# Design review of a minibinder against a halobacterial VapC ribonuclease

The binder covers a largely helical surface of ribonuclease VapC from Halobacteria. Arginines and acidic side chains lie there among nonpolar ones: a phenylalanine and a leucine on helices, and a proline and a tryptophan on a neighboring loop.

Target sequence: MKILDSSYCADFLRGRDAAREFRLTNRDEGLVLTSVGFYELYHGAVREGRDPVLVDDDLPWVEHLEFDRRHALEGARIRRELEADGRRLQHPDMMIAGAARSLDVPVVTADRGFEHVDGLTVENYRERD

Starting binder, 83 residues: QKKKLSREEQIEILAEVAEEYYKKKGSFPPKDKKGLTNFLFFAESYLHKRGKDPRDVLKPGISVSELYKLAEEAIELAEKRRQ

Here is the predicted structure of the unmutated complex.
């Protein structure tokens, strides 16, 4: 199981080669998006004047991971750790990282800010190697 | 227990999707790597919207190279059937 950030899903929908190649290579893997990630995709669609329900039709391969209190607690811990190190992530990214670290599974992202989170595996689909 | 699709059955499904791609886009999918990749994901979305299992076309446990061969064969079949 690997947790997607919402920007990966957006890159996939835009037809970005790196995101689509990653999906083909990992198509047998459980690829999940948290409730937080879905919120970000729906919000992006609404801001662009699109019907957000159509996001679901374009991402049938993405499984929903319910965001729960364990994930929230871990996200809050991550926020404190990053602040102590003088680092920043956006609040949704800290929540996604919390879910991933809580479950001991990778985050799929091109945002290098996730690399500052101790105990988190990051798979960057835009970096070769 | 769901019956597994044969290679020929999978090609038939993809050929039908290639016809729908033509109806929507005005041309068949390009057969380069990018074109075949985009066609496969078009097919996945198309089948999902019709309540069908997209794993019928994105078959688990085979190589990406074999998926591209299936997609290319299906596009060629659809091309032949149209002209």
């Amino acid at each position: 199981m690997k947790i997607l950030d919402s920007s990966y899903c957006a890159d996939f929908l835009r037809g970005r080669d790196a995101a689509r190649e990653f999906r083909l290579t990992n198509r047998d893997e459980g690829l999940v998006l948290t409730s937080v990630g879905f919120y970000e995709l729906y919000h992006g669609a609404v801001r662009e004047g699109r019907d957000p329900v159509l996001v679901d039709d374009d991402l049938p391969w993405v499984e929903h991971l319910e965001f729960d209190r364990r994930h929230a607690l871990e996200g809050a811990r991550i926020r404190r750790e990053l602040e102590a190190d003088g680092r920043r992530l956006q609040h949704p990214d800290m929540m996604i990282a919390g879910a991933a670290r809580s479950l001991d599974v990778p985050v799929v992202t091109a945002d290098r800010g996730f690399e500052h989170v101790d105990g988190l595996t990051v798979e960057n689909y835009r970096e070769r190697d | 227990q769901k019956k597994k699709l044969s290679r020929e059955e999978q090609i038939e499904i993809l050929a039908e999707v290639a016809e729908e791609y033509y109806k929507k886009k005005g041309s068949f999918p390009p057969k380069d790597k990018k074109g075949l990749t985009n066609f496969l994901f078009f097919a996945e979305s198309y089948l999902h919207k019709r309540g069908k299992d997209p794993r019928d076309v994105l078959k688990p446990g085979i190589s990406v190279s074999e998926l591209y061969k299936l997609a290319e064969e299906a596009i060629e079949l659809a091309e032949k059937r149209r002209q």

The binder meets this surface with its second helix, the following loop and its third helix. All structures and binding outcomes described here are computed predictions, and none has been measured in an assay. Each variant is compared with its parent, the best design up to that point, and substitutions always refer to the binder.

## Helix 2 and its neighbors

The first variant is Gln10Lys/Phe41Leu. Gln10, on helix 1, has no lasting contact with the target, while Phe41, on helix 2, rests against target Phe12, Arg20, Arg23 and Leu24. The pair is predicted to be harmless but no improvement, so the starting design remains the parent. Lys10 makes no regular contact either, and Leu41 keeps the old partners except Leu24. A smaller nonpolar side chain apparently suffices here.

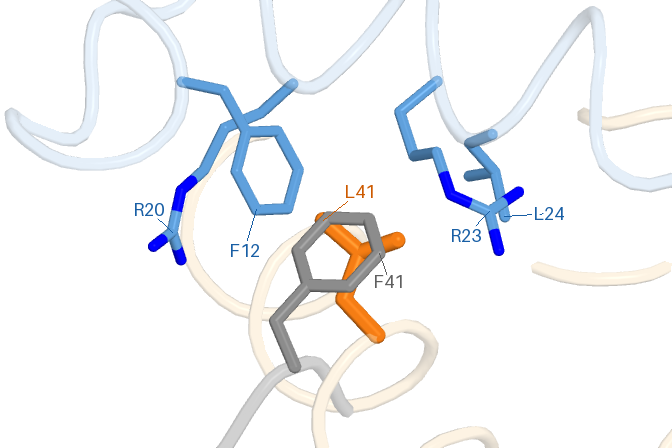
Phe41Leu is shown with the old side chain in gray, the new one in orange, and target Phe12, Arg20, Arg23 and Leu24 in blue. These views use one predicted model apiece and draw its polar contacts as dashes; a bond that most other predictions lack is treated as absent in the text.

Lys34Arg/Glu44Arg changes two charged residues of helix 2. Lys34 forms a salt bridge with target Asp17, and Glu44 forms one with target Arg23 while lying against Pro60 and Trp61. The calculation strongly disfavors this variant. It yields no reliable bound arrangement. Placing an arginine opposite Arg23 is a plausible cause, since Lys34Arg preserves its charge, but this pair cannot separate the effects.

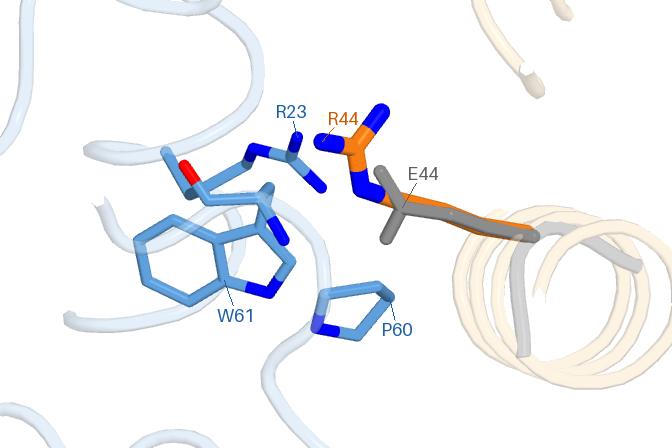
Glu44Arg is laid onto the parent's pose beside target Arg23, Pro60 and Trp61.

In His48Val/Leu67Asp, the helix 2 histidine being replaced touches target Pro60, and the helix 3 leucine lies along target Arg27. The changes are expected to reduce affinity sharply. The binder's placement becomes uncertain. Valine may be too short to reach the proline, and aspartate, despite its complementary charge, may be a poor substitute for leucine against the arginine's hydrocarbon stem.

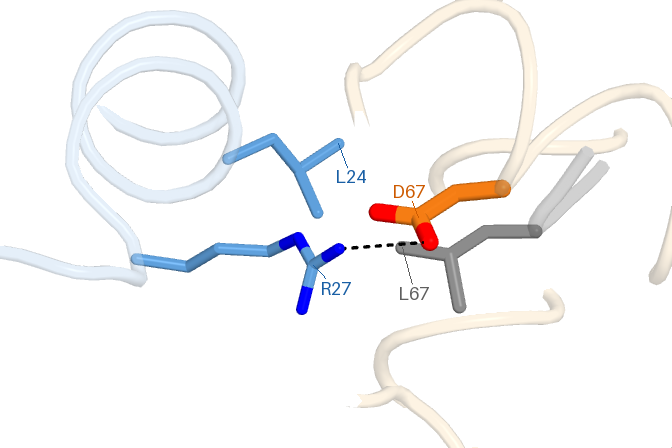
Leu67Asp appears with target Leu24 and Arg27.

Lys33Tyr/Phe41Trp replaces a helix 2 lysine that is salt-bridged to target Glu21, along with the phenylalanine among target Phe12, Arg20, Arg23 and Leu24. Together they are predicted to destabilize the complex greatly. No new contacts can be assigned with confidence. Loss of the charge pair, crowding by the larger indole ring, or both could be responsible.

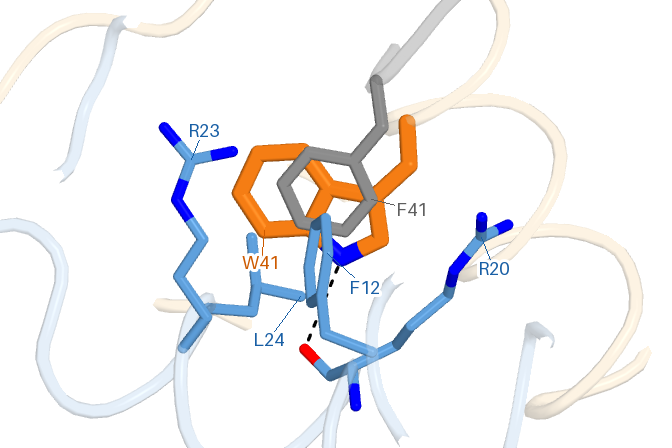
Phe41Trp is drawn among target Phe12, Arg20, Arg23 and Leu24.

## The connecting loop and its flanking helices

Leu58Glu/Gly61Tyr alters the binder's loop, where Leu58 only grazes target Arg23 and Arg27, and the Gly61 backbone hydrogen-bonds to target Asp28. This combination is expected to hurt. The modelled binder has no well-defined position on the target. One possibility is a change in loop shape, since glycine allows backbone angles that tyrosine resists and glutamate puts a charge in place of a nonpolar group.

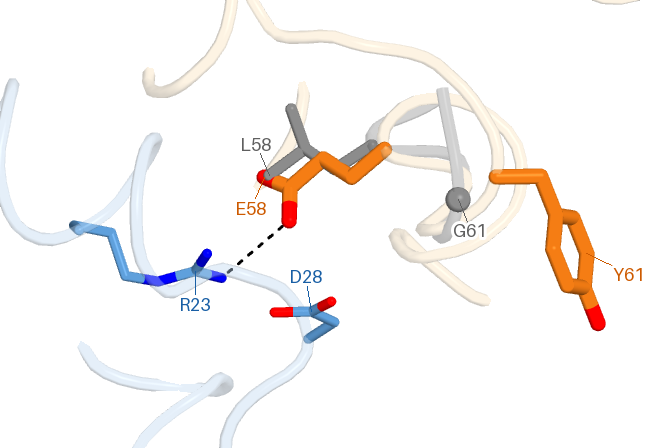
Leu58Glu and Gly61Tyr are shown with target Arg23 and Asp28.

His48Arg/Val64Phe acts on both sides of the loop. In the parent, His48 meets target Pro60 and Val64, on helix 3, meets target Leu24. The variant is predicted to be very harmful. Without a dependable model of its complex, the reason is conjectural: phenylalanine may overfill the space beside Leu24, and a long, charged arginine may suit the proline poorly.

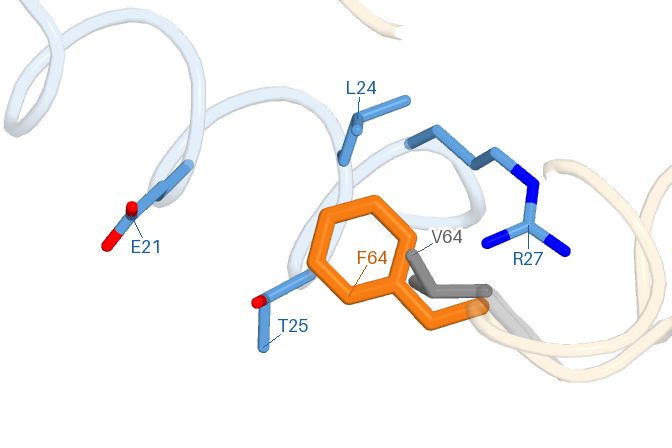
Val64Phe is superimposed on the parent's pose with target Glu21, Leu24, Thr25 and Arg27.

His48Ile/Ile62Asp changes the same histidine beside target Pro60, together with a loop residue whose backbone hydrogen-bonds to target Arg27. The calculation disfavors it. Its binding geometry is unresolved. A beta-branched isoleucine may fit the helix and the proline less well than a flat histidine ring, although this variant alone cannot clear the aspartate.

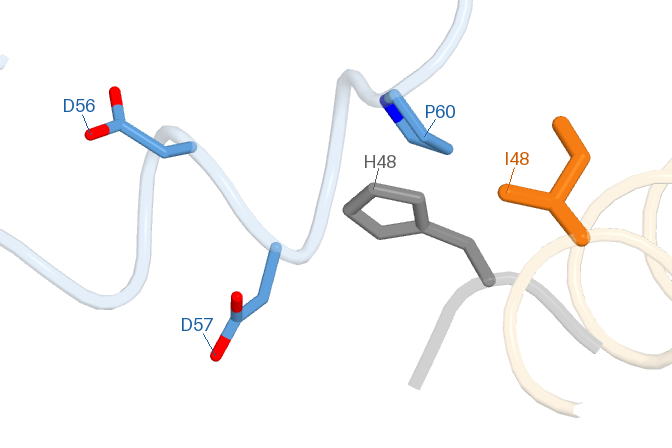
His48Ile appears with target Asp56, Asp57 and Pro60.

## Around the target's arginines

Glu44Lys reverses a single charge, at the residue that pairs with target Arg23 and touches Pro60 and Trp61. It is expected to reduce affinity greatly. No trustworthy docking emerges, probably because attraction to Arg23 becomes repulsion. This fits the earlier variant containing Glu44Arg, and it isolates position 44 as sensitive in its own right.

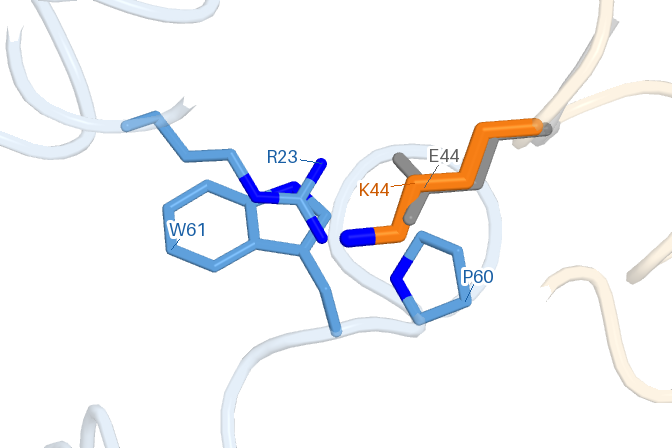
Glu44Lys is laid onto the parent's pose next to target Arg23, Pro60 and Trp61.

Asn38Glu/Phe41Asp puts two acids on helix 2. Asn38 hydrogen-bonds to target Arg20, and Phe41 covers that arginine along with Phe12, Arg23 and Leu24. The pair is strongly disfavored by the calculation. The bound structure is too uncertain to interpret. Nearby arginines might seem to invite acids, but aspartate gives up the nonpolar surface at position 41, and glutamate may disturb the hydrogen bond at 38.

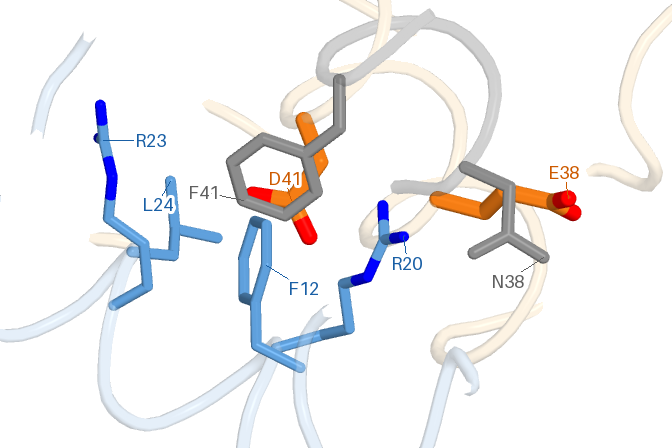
Asn38Glu and Phe41Asp are drawn with target Phe12, Arg20, Arg23 and Leu24.

Ile62Asp now appears alone, at the loop position whose backbone bonds to target Arg27. It is predicted to leave affinity about the same, and the parent is retained. Asp62 makes the same backbone hydrogen bond, which probably explains the tolerance. By inference, His48Ile is the likelier source of the loss in His48Ile/Ile62Asp.

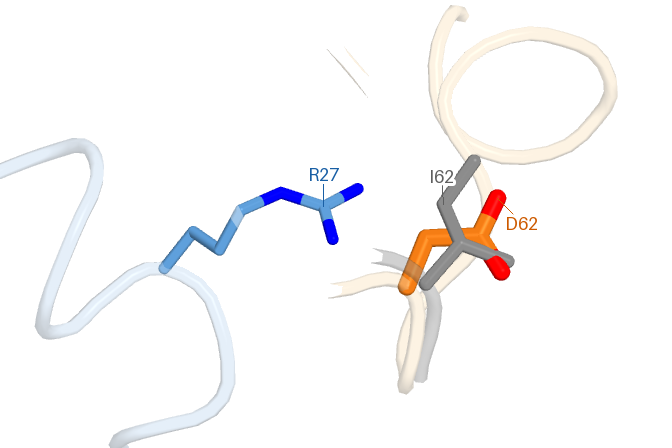
Ile62Asp is shown beside target Arg27.

Thr37Val/Leu67Arg replaces a helix 2 threonine that sits against target Arg20 and Leu24, and the leucine alongside target Arg27. These substitutions are expected to hurt badly. The prediction does not settle on a bound position. Arg67 may repel Arg27, though a role for the lost threonine hydroxyl cannot be excluded. Both charged replacements of Leu67 occur in strongly disfavored pairs, which suggests a preference for a nonpolar residue.

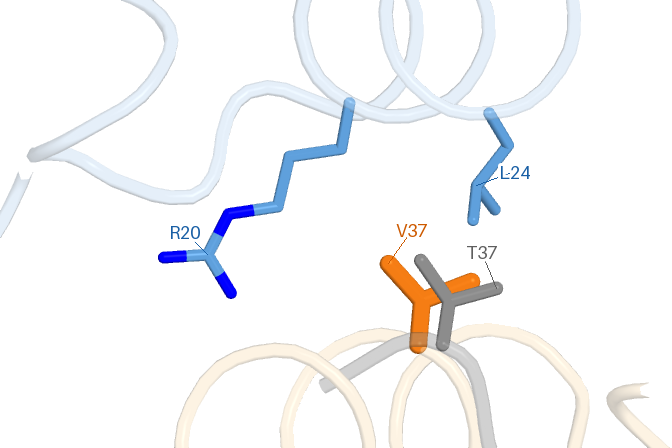
Thr37Val appears with target Arg20 and Leu24.

## The packing faces of helices 2 and 3

Phe41Leu, by itself, removes the ring that contacts target Phe12, Arg20, Arg23 and Leu24. The calculation favors it, and it becomes the parent. Leu41 stays against Phe12 and Arg20, so these may be the partners that matter most. The contacts explain neither the gain nor its absence when Gln10Lys accompanies the same substitution, so the advantage of leucine deserves some caution.

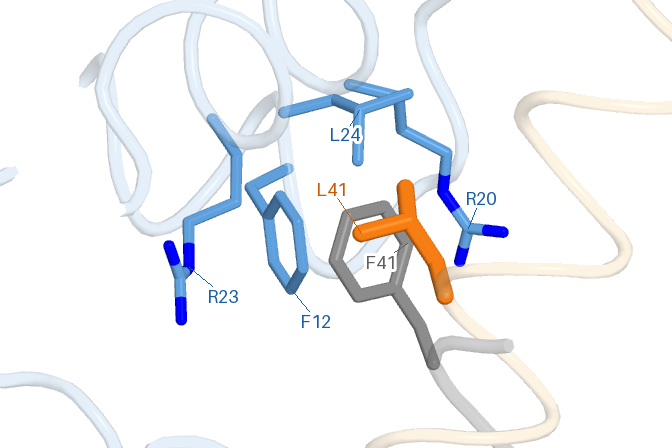
Phe41Leu is drawn with target Phe12, Arg20, Arg23 and Leu24.

Ser45Leu/Val64Thr is built on the Leu41 parent. Ser45, on helix 2, bonds to the backbone of target Asp57 in the starting design but has no consistent partner in this parent, while Val64 touches target Leu24. The pair is predicted to stabilize the complex, and both substitutions are carried forward. Leu45 now leans on target Pro60, and Thr64, similar in size to valine, keeps the Leu24 contact. Added nonpolar packing at the proline is a reasonable explanation, but neither change is tested alone.

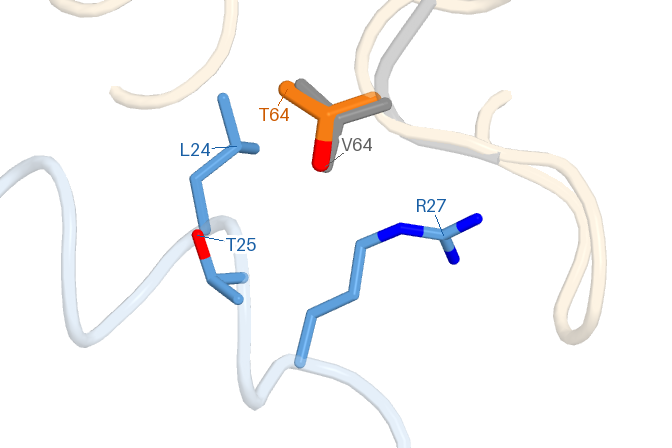
Val64Thr is shown with target Leu24, Thr25 and Arg27.

Thr37His/Leu41Tyr changes residues one helical turn apart. Thr37 lies against target Arg20 and Leu24, and Leu41 against target Phe12 and Arg20. The variant is expected to enhance affinity and takes over as parent. His37 hydrogen-bonds to target Asp17 and nestles against Asp17, Arg20 and Glu21. Tyr41 retains the leucine's partners and adds a hydrogen bond to the backbone of target Asp58. Binder Lys34 also gains a hydrogen bond, to the backbone of target Gly15. Both new rings combine packing with a polar group, which may suit this mixed surface, though their separate contributions are unknown.

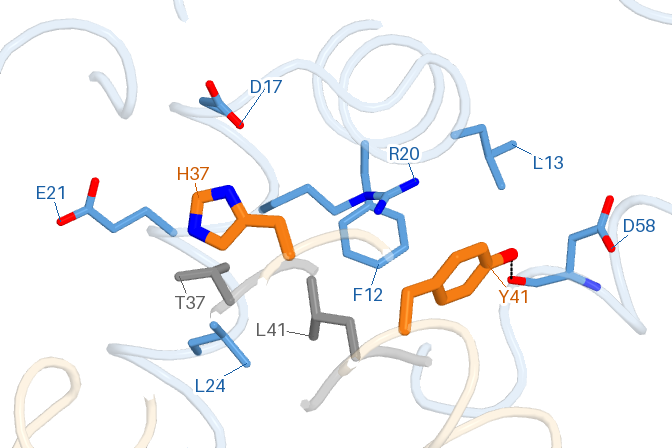
Thr37His and Leu41Tyr appear among target Phe12, Leu13, Asp17, Arg20, Glu21, Leu24 and Asp58.

## The rim at target Asp17 and Asp28

Lys34Asp replaces the lysine that now bonds to the backbone of target Gly15 and rests against Asp17. It is predicted to be very harmful and is not kept. Asp34 brings its negative charge close to Asp17, and the Gly15 bond disappears. Repulsion and the lost bond probably outweigh a new contact between binder Leu45 and target Asp58.

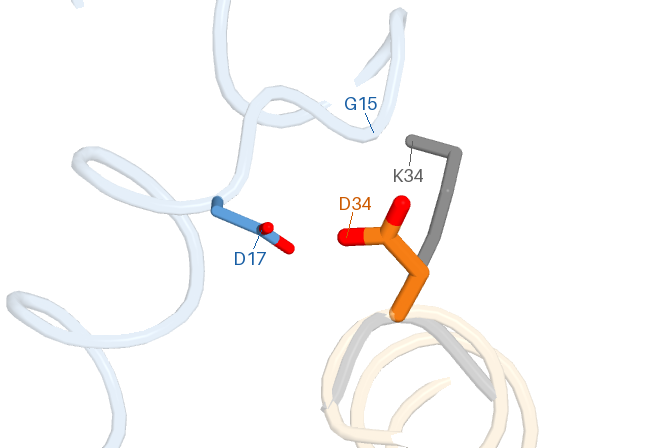
Lys34Asp is drawn with target Gly15 and Asp17.

Gly61Tyr changes the loop glycine, which in this parent only brushes target Arg27 and Asp28. The calculation disfavors it, so the parent stands. Tyr61 finds no stable partner, although binder Leu45 gains contact with target Asp58 and the binder's own Pro60 with target Asp28. These contacts do not account for the loss. A need for glycine's backbone freedom would fit both this result and Leu58Glu/Gly61Tyr.

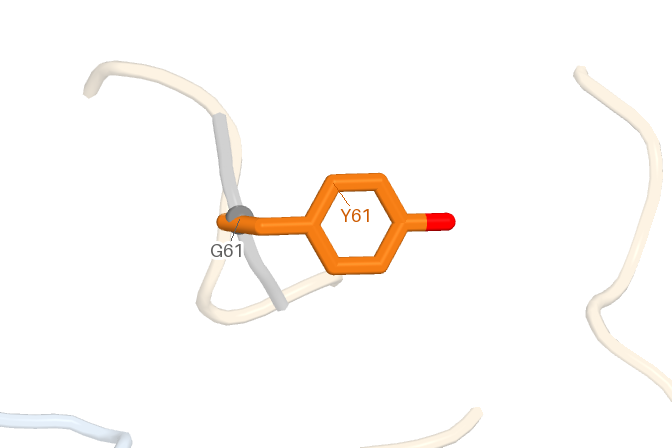
Gly61Tyr is shown with no target residue near enough to be drawn.

## The whole interface

The best design carries Thr37His/Phe41Tyr/Ser45Leu/Val64Thr. The calculation strongly favors it over the start and models its interface with confidence.

Final sequence: QKKKLSREEQIEILAEVAEEYYKKKGSFPPKDKKGLHNFLYFAELYLHKRGKDPRDVLKPGISTSELYKLAEEAIELAEKRRQ

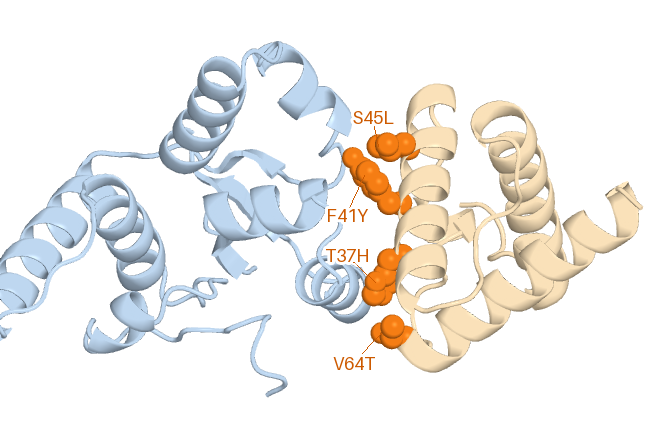
The final complex shows the target in pale blue and the binder in pale orange, with the side chains of Thr37His/Phe41Tyr/Ser45Leu/Val64Thr as orange spheres.

The predictions favor a binder whose helix 2 matches the target's local charges, with Glu44 opposite target Arg23 and Lys34 beside target Asp17. Single charge reversals make these the clearest preferences. Binder Lys33 and Asn38 add polar contacts to target Glu21 and Arg20, respectively. At binder position 41, leucine or a single aromatic ring covers target Phe12 and Arg20, and the best result comes from Tyr41 together with His37, both of which also form hydrogen bonds.

Around this center, the favored design places Leu45 and His48 against target Pro60. It surrounds target Leu24 with Leu40, a compact Thr64, Leu67 and Tyr68. The loop holds target Arg27 through the backbones of Lys59 and Ile62, and it accepts aspartate at 62 while preferring glycine to tyrosine at 61.

The predictions argue most directly against a positive charge at binder position 44 and a negative one at 34. With less certainty, because the evidence comes from paired substitutions, they also discourage tryptophan or aspartate at 41, replacement of His48, a bulky ring at 64 and a charge at 67.